# Nanobody variants against the regulatory protein ArsR

The target was the regulatory protein ArsR from the Bacillus cereus group.

Target sequence: MKNLEKYRGFADKLEDFADKLKIMAHPDRLRILNLLMEGDSKNGKQIYKELNMAQSTLSQHLTKLRMHQLIYGRRKGVEIYYDINDSLVCKVIGILSEDSSKKKAV

Starting nanobody, numbered sequentially along the chain: QVQLVESGGALVQPGGSLRLSCAASGFTVGDSLMRWYRQAPGKEREWVAGIHSGVKYKSYEDSVKGRFTISRDDARNTVYLQMNSLKPEDTAVYYCAKAYVDEQGDSEFYWGQGTQVTVSS

Predicted starting complex, target first:
Amino acid sequence: MKNLEKYRGFADKLEDFADKLKIMAHPDRLRILNLLMEGDSKNGKQIYKELNMAQSTLSQHLTKLRMHQLIYGRRKGVEIYYDINDSLVCKVIGILSEDSSKKKAV
Amino acid sequence: QVQLVESGGALVQPGGSLRLSCAASGFTVGDSLMRWYRQAPGKEREWVAGIHSGVKYKSYEDSVKGRFTISRDDARNTVYLQMNSLKPEDTAVYYCAKAYVDEQGDSEFYWGQGTQVTVSS
Repeated sequence: MKNLEKYRGFADKLEDFADKLKIMAHPDRLRILNLLMEGDSKNGKQIYKELNMAQSTLSQHLTKLRMHQLIYGRRKGVEIYYDINDSLVCKVIGILSEDSSKKKAV
Repeated sequence: QVQLVESGGALVQPGGSLRLSCAASGFTVGDSLMRWYRQAPGKEREWVAGIHSGVKYKSYEDSVKGRFTISRDDARNTVYLQMNSLKPEDTAVYYCAKAYVDEQGDSEFYWGQGTQVTVSS
């Protein structure tokens, strides 16, 4: 009998969800996540240029986002390219982007 | 088992249209950020278009805006790329892609085998 105890019920999922929501609750981190939801996956230089964010600040945010599994890295040569692969994160950012998109459509 | 199967590539004249399909299995396209890439001979694979989960929000590379449209059919678990006003520079193998997290915690891509689009001048 090999039940996977780490896949316990809803309570464990709520703790993970709350952690991710807490980390997303920062305007700069929301800007990074929204950028990664649109277009190609991006490395740090591309994100820095797109958001006009100081490199040290961006590095701290990327580290925090990665540590809490909101974004994931893929090495391509000497660069790391970032993506979102979490359905909660995608859904939350998608809702926020939808509101912004409606404003831009005017 | 995740699989992506592209189809619909063909030889067309400039100004023509094609619709590419990406049939997905092993996951739900409506829950994912789905992308199209293309690779011309001797060039690196480049992003073309994306449609992200939870919404019908779409994004395009600048050179295809207004000519290409990404869409999805959640009931068929399929992503489409409608390509209009085709140009010789659109000649490439087109790939559908989905990112995933491997067992080491690294982001990787599932790729289809690709479908060839050739626009002859």

All structures and changes in binding described here were computed, and none was measured.

## 1. D106->N and E108->W

The first design introduced D106->N and E108->W into CDR3, and predicted binding was greatly reduced. Binder D106 and E108 had only grazed target G73 and R74, respectively. The variant could not be placed reliably, and those marginal contacts did not explain why. The starting nanobody remained the parent sequence.

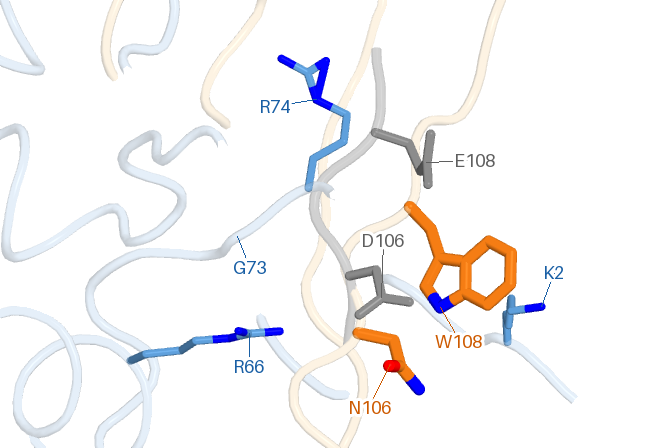
D106->N and E108->W near target R66, G73 and R74, with old side chains in gray, new ones in orange and target residues in blue. These views use one predicted model apiece and draw its polar contacts as dashes; the discussion ignores those that don't recur across predictions.

## 2. S53->P and E108->D

With S53->P and E108->D, the modelled interaction got stronger. In CDR2, S53 had just reached target C90, whereas proline rested against both N85 and C90. Binder D108 touched target R74 as lightly as the glutamate had. Elsewhere, binder R35 gained a salt bridge to target D40 and a hydrogen bond to S41, and binder L33 met target D83. The contacts pointed toward proline as the contributor, although neither mutation was isolated. Both were carried forward.

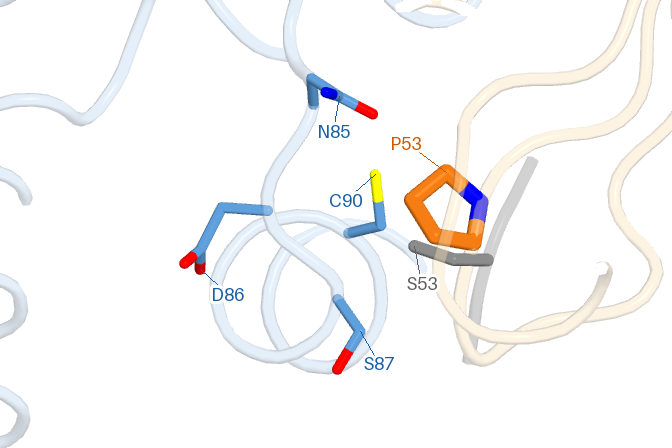
S53->P beside target N85 and C90, with the old binder laid onto the new pose.

## 3. G54->K and V55->L

The CDR2 pair G54->K and V55->L was computed to be unfavorable. Binder V55 had lain against target C90 and K91, but leucine kept only K91. The new lysine also pressed against target K91, which glycine had hardly reached. Either the lost packing or the neighboring positive charges could have been responsible.

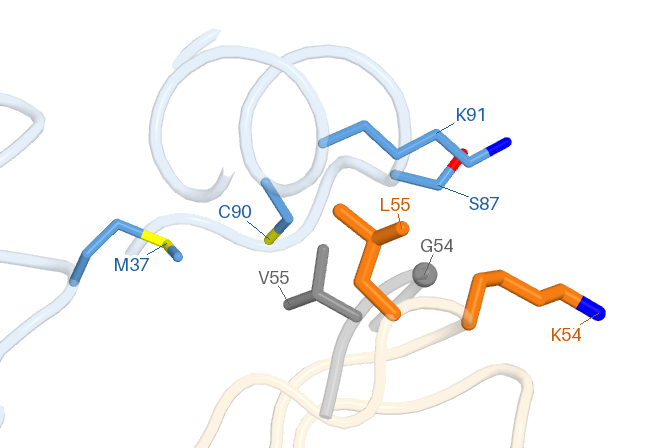
G54->K and V55->L near target S87, C90 and K91.

## 4. R35->W and A99->S

Predicted affinity decreased sharply with R35->W and A99->S, and no dependable pose emerged. In CDR1, R35 had formed salt bridges with target D40 and D83 and hydrogen bonds with S41 and the G39 backbone. Binder A99 had merely brushed target N85. Removing a positive charge from between two aspartates seemed the likelier cause.

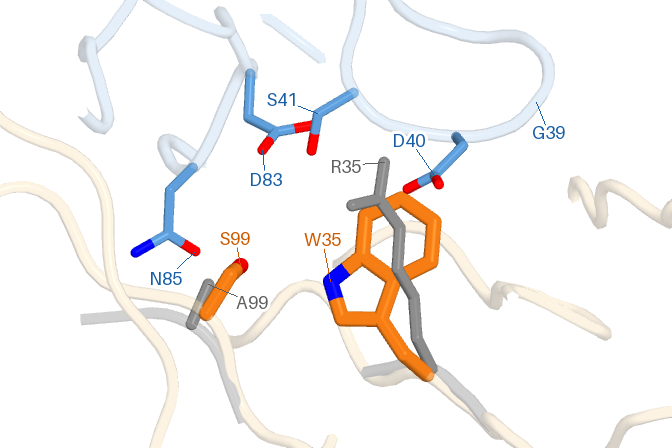
R35->W and A99->S laid onto the earlier pose, near target D40, D83 and N85.

## 5. H52->A and G54->Y

Combining H52->A with G54->Y left predicted binding about unchanged. Alanine gave up most of the histidine's packing against target M37 and C90, while tyrosine made fuller contact with target K91 than glycine had. Binder V55 reached target I95, but binder R35 lost its salt bridge to D40. Gains and losses may have cancelled, and neither mutation was kept.

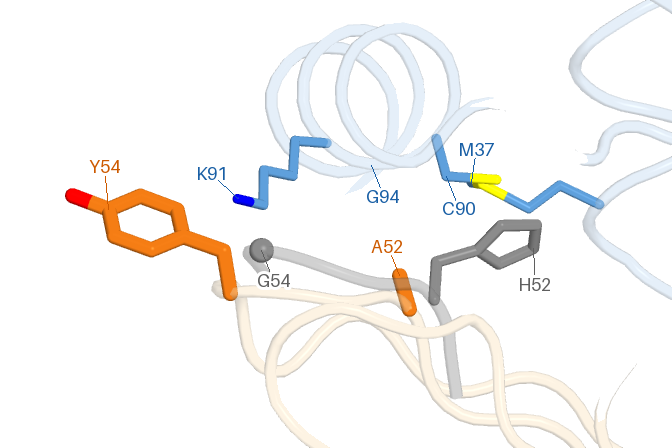
H52->A and G54->Y near target M37, C90 and K91, with the old binder laid onto the new pose.

## 6. A99->T

On its own, A99->T made no appreciable difference to predicted affinity. Alanine had skimmed target N85, and threonine only skimmed D83 and N85, apparently too short to pack there. Binder R35 lost its salt bridge to target D40 and its hydrogen bond to S41 without evident cost. The parent sequence stayed as it was.

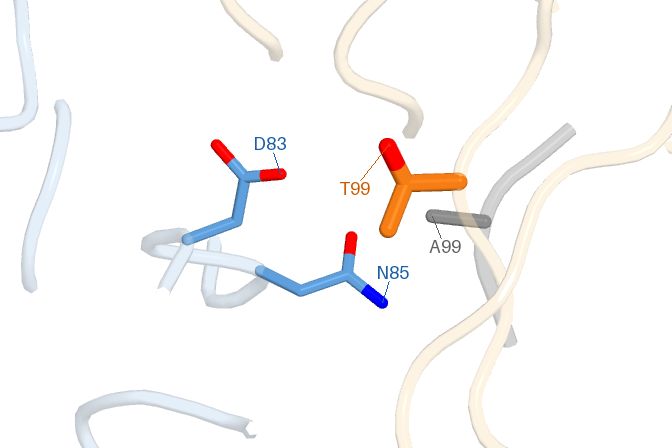
A99->T beside target D83 and N85.

## 7. A99->W and D106->W

The modelled interface improved with A99->W and D106->W. Both CDR3 positions had been at the edge of contact. Now W99 lay against target Y72, D83 and N85, and W106 against target R66, G73, R75 and I80. The large indole rings plausibly filled gaps, and tryptophan generally packs well against arginine and isoleucine. Their separate contributions were unresolved, and both entered the parent sequence.

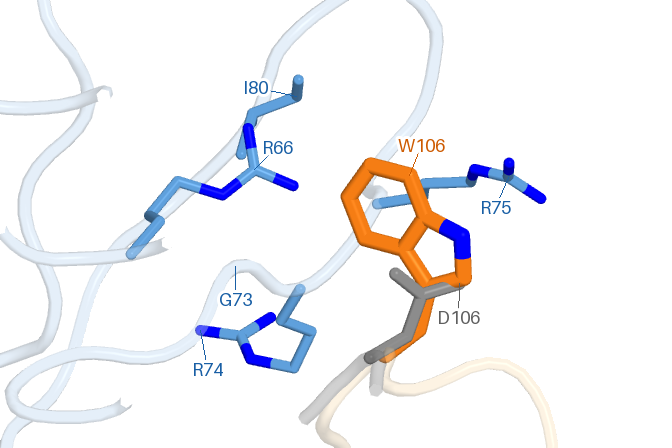
D106->W among target R66, G73, R75 and I80.

## 8. P53->K

The mutation P53->K was computed to be roughly neutral and was not retained. Lysine kept the contact with target N85 and exchanged C90 for D86, while binder L33 lost its backbone hydrogen bond to N85. The proline ring itself therefore appeared dispensable.

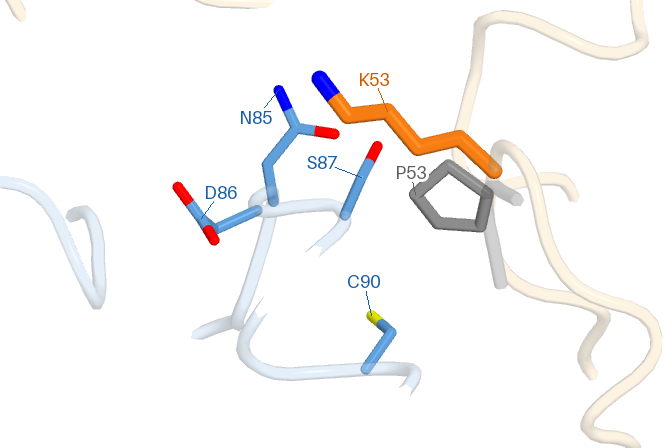
P53->K near target N85, D86 and C90.

## 9. P53->F and K58->F

When P53->F was paired with K58->F, the modelled interaction got weaker. Binder F53 touched target N85, D86 and S87, losing the proline's contact with C90. Position 58, previously without a steady partner, reached target K103 and K104. Binder L33 lost its backbone hydrogen bond, but that had been tolerated in design 8, so the contacts offered no clear explanation.

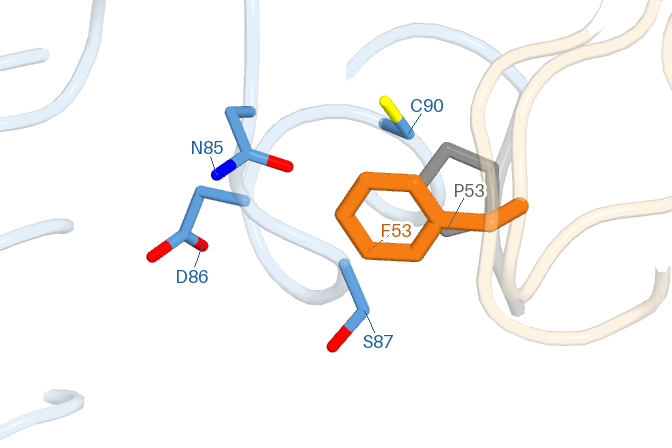
P53->F near target N85, D86, S87 and C90.

## 10. H52->D and W106->E

Together, H52->D and W106->E were computed to be highly unfavorable, leaving the binder without a trustworthy pose. Binder H52 had packed against target M37 and C90 and hydrogen-bonded to the M37 backbone, while W106 had covered target R66, G73, R75 and I80. Carboxylates are costly to bury and probably replaced these rings poorly, though the blame could not be divided.

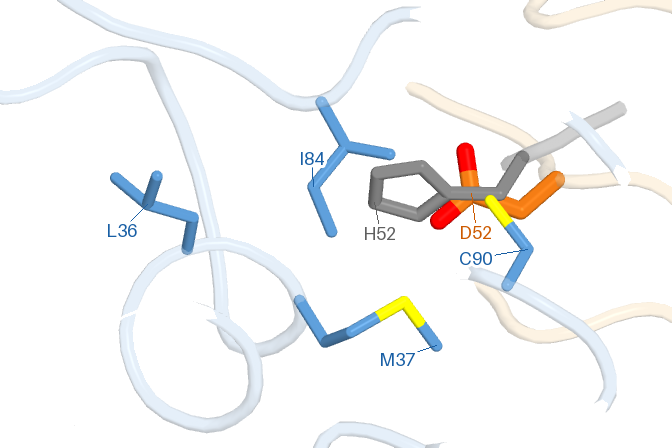
H52->D near target L36, M37, I84 and C90.

## 11. G54->I

Predicted binding stayed much the same after G54->I. Like glycine, isoleucine made only glancing contact with target S87 and K91. The position seemed to have room for a side chain but little to gain from one, and glycine was retained.

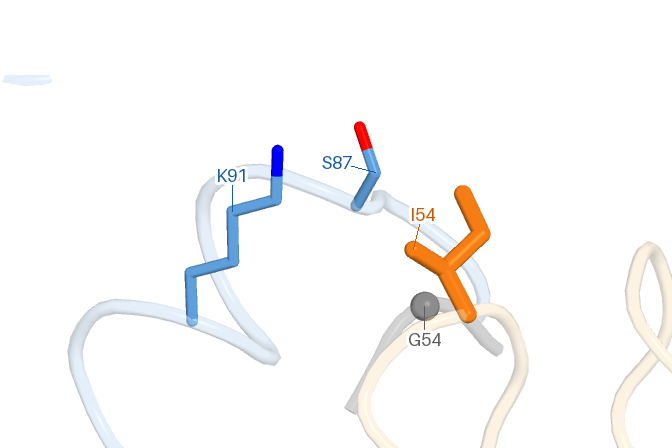
G54->I beside target S87 and K91.

## 12. R35->Y and F109->V

A large decrease in predicted affinity followed R35->Y and F109->V, and the model settled on no reliable complex. Tyrosine could not reproduce the arginine's salt bridges to target D40 and D83, and valine removed the ring that had rested on target R74. Either loss may have contributed.

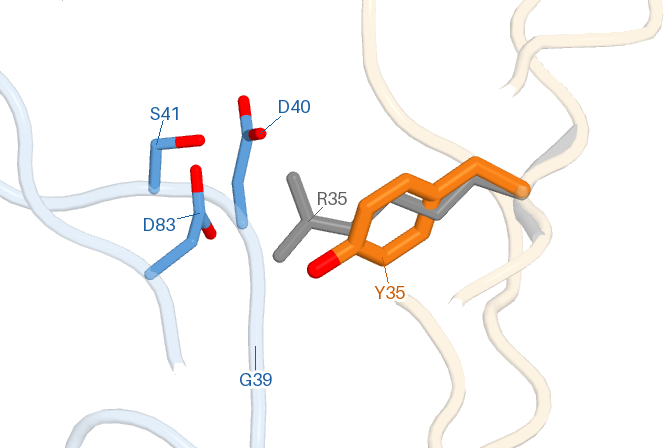
R35->Y laid onto the earlier pose, near target G39, D40, S41 and D83.

## 13. K56->G

Predicted affinity increased with K56->G in CDR2. Neither residue had a steady contact with the target, and binder W99 lost its packing against target D83, so the contacts did not account for the gain. Glycine may have eased the loop's backbone conformation. The mutation joined the parent sequence.

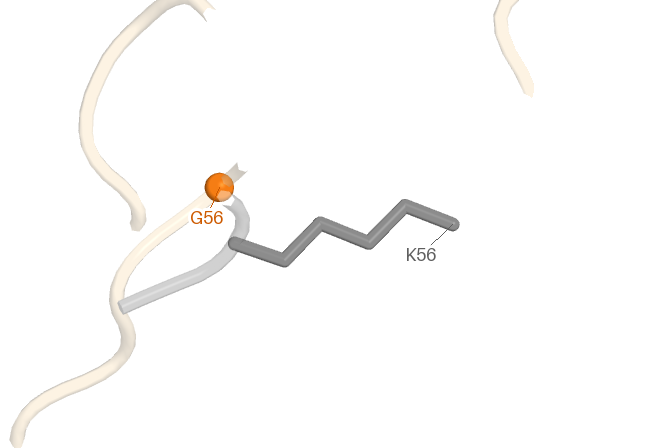
K56->G, with no target residue close enough to be drawn.

## 14. L33->H and W106->E

With L33->H and W106->E, the modelled interface deteriorated severely. Histidine replaced the leucine's packing against target D83 with a hydrogen bond. Glutamate held none of the tryptophan's contacts, despite the positive charges of target R66 and R75, and binder R35 lost its hydrogen bonds to target G39 and S41. As in design 10, losing the indole was a likely cause, but it was not isolated.

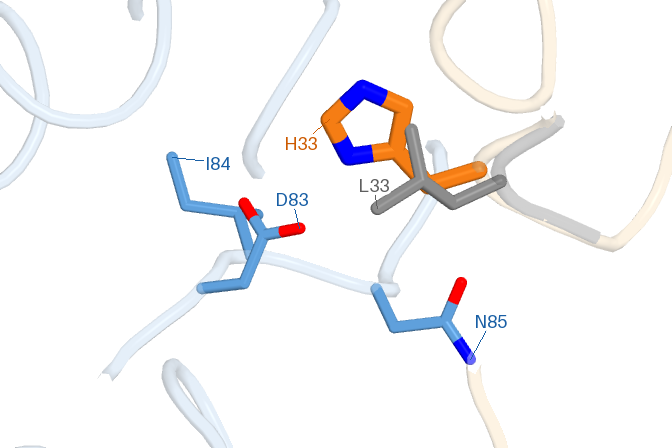
L33->H beside target D83, I84 and N85.

## 15. P53->S and G105->V

The design carrying P53->S and G105->V showed strongly reduced predicted binding. Serine lost the proline's packing against target N85 and only brushed D86, S87 and C90. Binder G105 had grazed target Y72, whereas valine found no steady partner. Binder W106 and D108 also lost packing against target R75 and R74, respectively. Valine may have distorted CDR3, in addition to any cost at position 53.

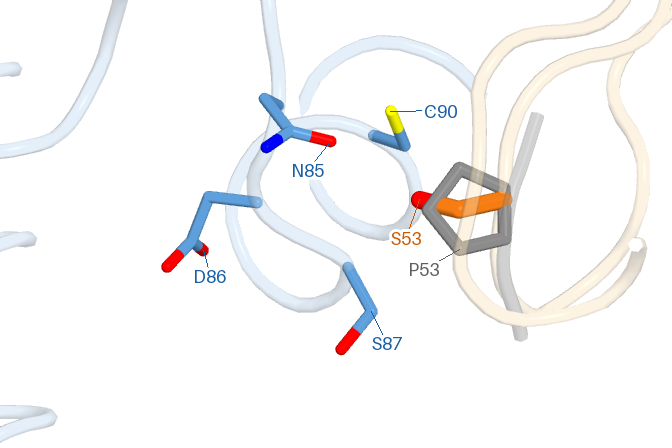
P53->S near target N85, D86, S87 and C90.

## 16. W99->D

The single mutation W99->D made the modelled interaction far weaker. Packing against target Y72 and N85 disappeared, and the new carboxylate sat close to target D83. Binder R35 lost its hydrogen bond to the G39 backbone and came near the like charge of target R74. Lost bulk and charge repulsion probably acted together.

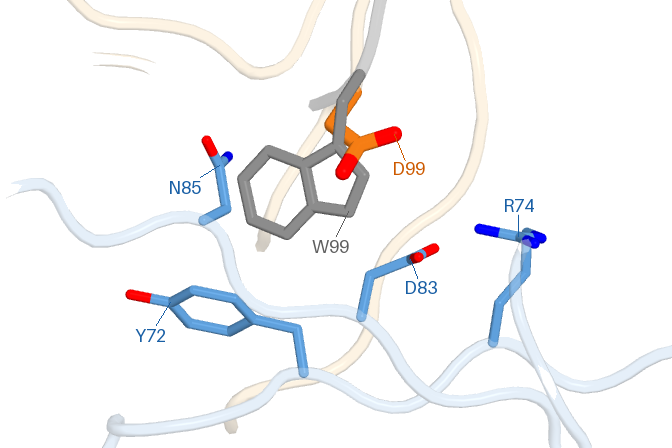
W99->D among target Y72, R74, D83 and N85.

## 17. R35->H and Y57->R

Predicted affinity fell steeply with R35->H and Y57->R. Binder Y57 had packed against target M37 and E38 and hydrogen-bonded to E38. Its replacement kept M37, formed a salt bridge with E38 and added hydrogen bonds to target N34 and S97. Binder H35, however, retained nothing of the network around target D40 and D83, a loss that apparently outweighed those new bonds.

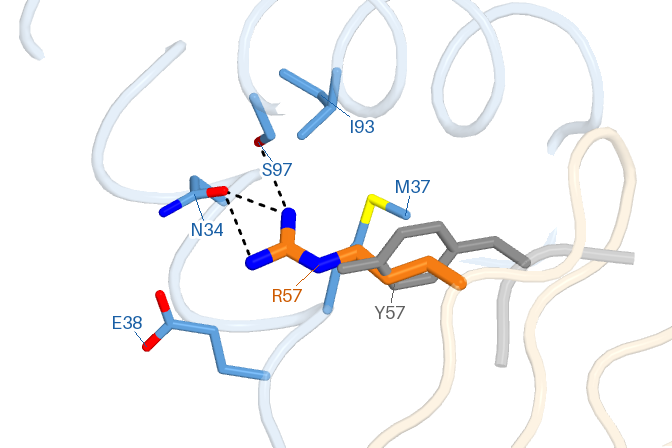
Y57->R near target N34, M37, E38 and S97.

## 18. R35->S and W106->Q

The combination of R35->S and W106->Q was computed to be very unfavorable, and its placement on the target was uncertain. Serine lacked the charge and reach to bridge target D40 and D83, while glutamine lacked the broad face that had covered target R66, R75 and I80. Two likely anchors had been removed at once.

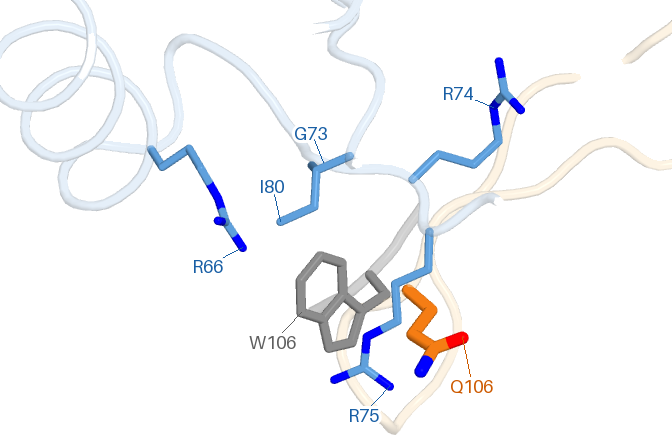
W106->Q laid onto the earlier pose, near target R66, G73, R75 and I80.

## 19. F109->H

Predicted binding was reduced by F109->H. Histidine still lay against target R74, but binder R35 lost its salt bridge to target D40, while binder W99 gained packing and a hydrogen bond with D83. The smaller, more polar ring was probably a poorer partner for the target arginine. Phenylalanine was kept.

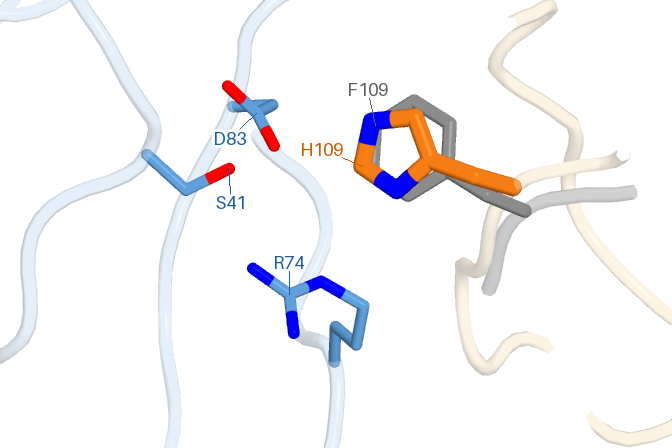
F109->H near target S41, R74 and D83.

## The highest-ranked design

Design 13 ranked best overall, with predicted binding greatly improved over the starting nanobody. It carried S53->P, K56->G, A99->W, D106->W and E108->D, and its interface was modelled with confidence.

Final sequence: QVQLVESGGALVQPGGSLRLSCAASGFTVGDSLMRWYRQAPGKEREWVAGIHPGVGYKSYEDSVKGRFTISRDDARNTVYLQMNSLKPEDTAVYYCAKWYVDEQGWSDFYWGQGTQVTVSS

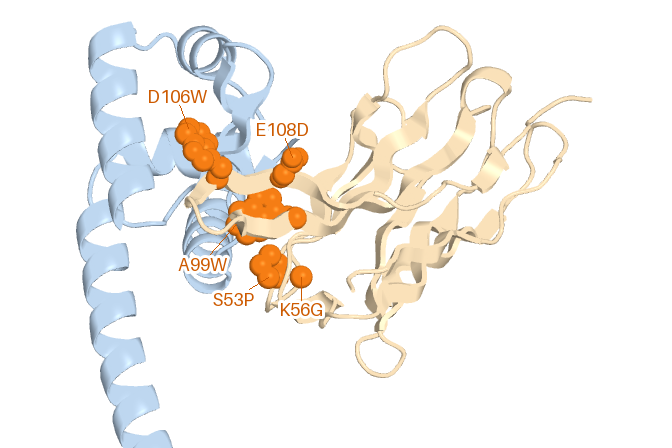
The whole final complex, with the target in pale blue, the binder in pale orange and side chains that differ from the start as orange spheres.

## What the predictions favored

The predictions favored arginine at binder position 35, bridging target D40 and D83, with framework Y37 and W47 also packed against D40. Every design that replaced this arginine fared far worse, although each carried a second mutation.

In CDR3, they favored aromatic side chains: W99 against target Y72 and N85, W106 across target R66, G73, R75 and I80, and F109 against target R74. Single mutations supported W99 and F109, whereas the case for W106 came from pairs. Binder S107 added a backbone hydrogen bond to the target strand at G73.

CDR2 was more permissive. Proline or lysine served at position 53 against target N85, glycine was preferred to lysine at 56, and isoleucine was tolerated at 54. Binder H52, V55 and Y57 covered the target helices around M37, E38, C90 and K91.

The predictions argued against an acidic residue at binder position 99, close to target D83, and against trading W106 for glutamate merely because the neighboring target surface was basic. They also disfavored designs that gained new polar bonds while giving up R35 or the aromatic packing of CDR3.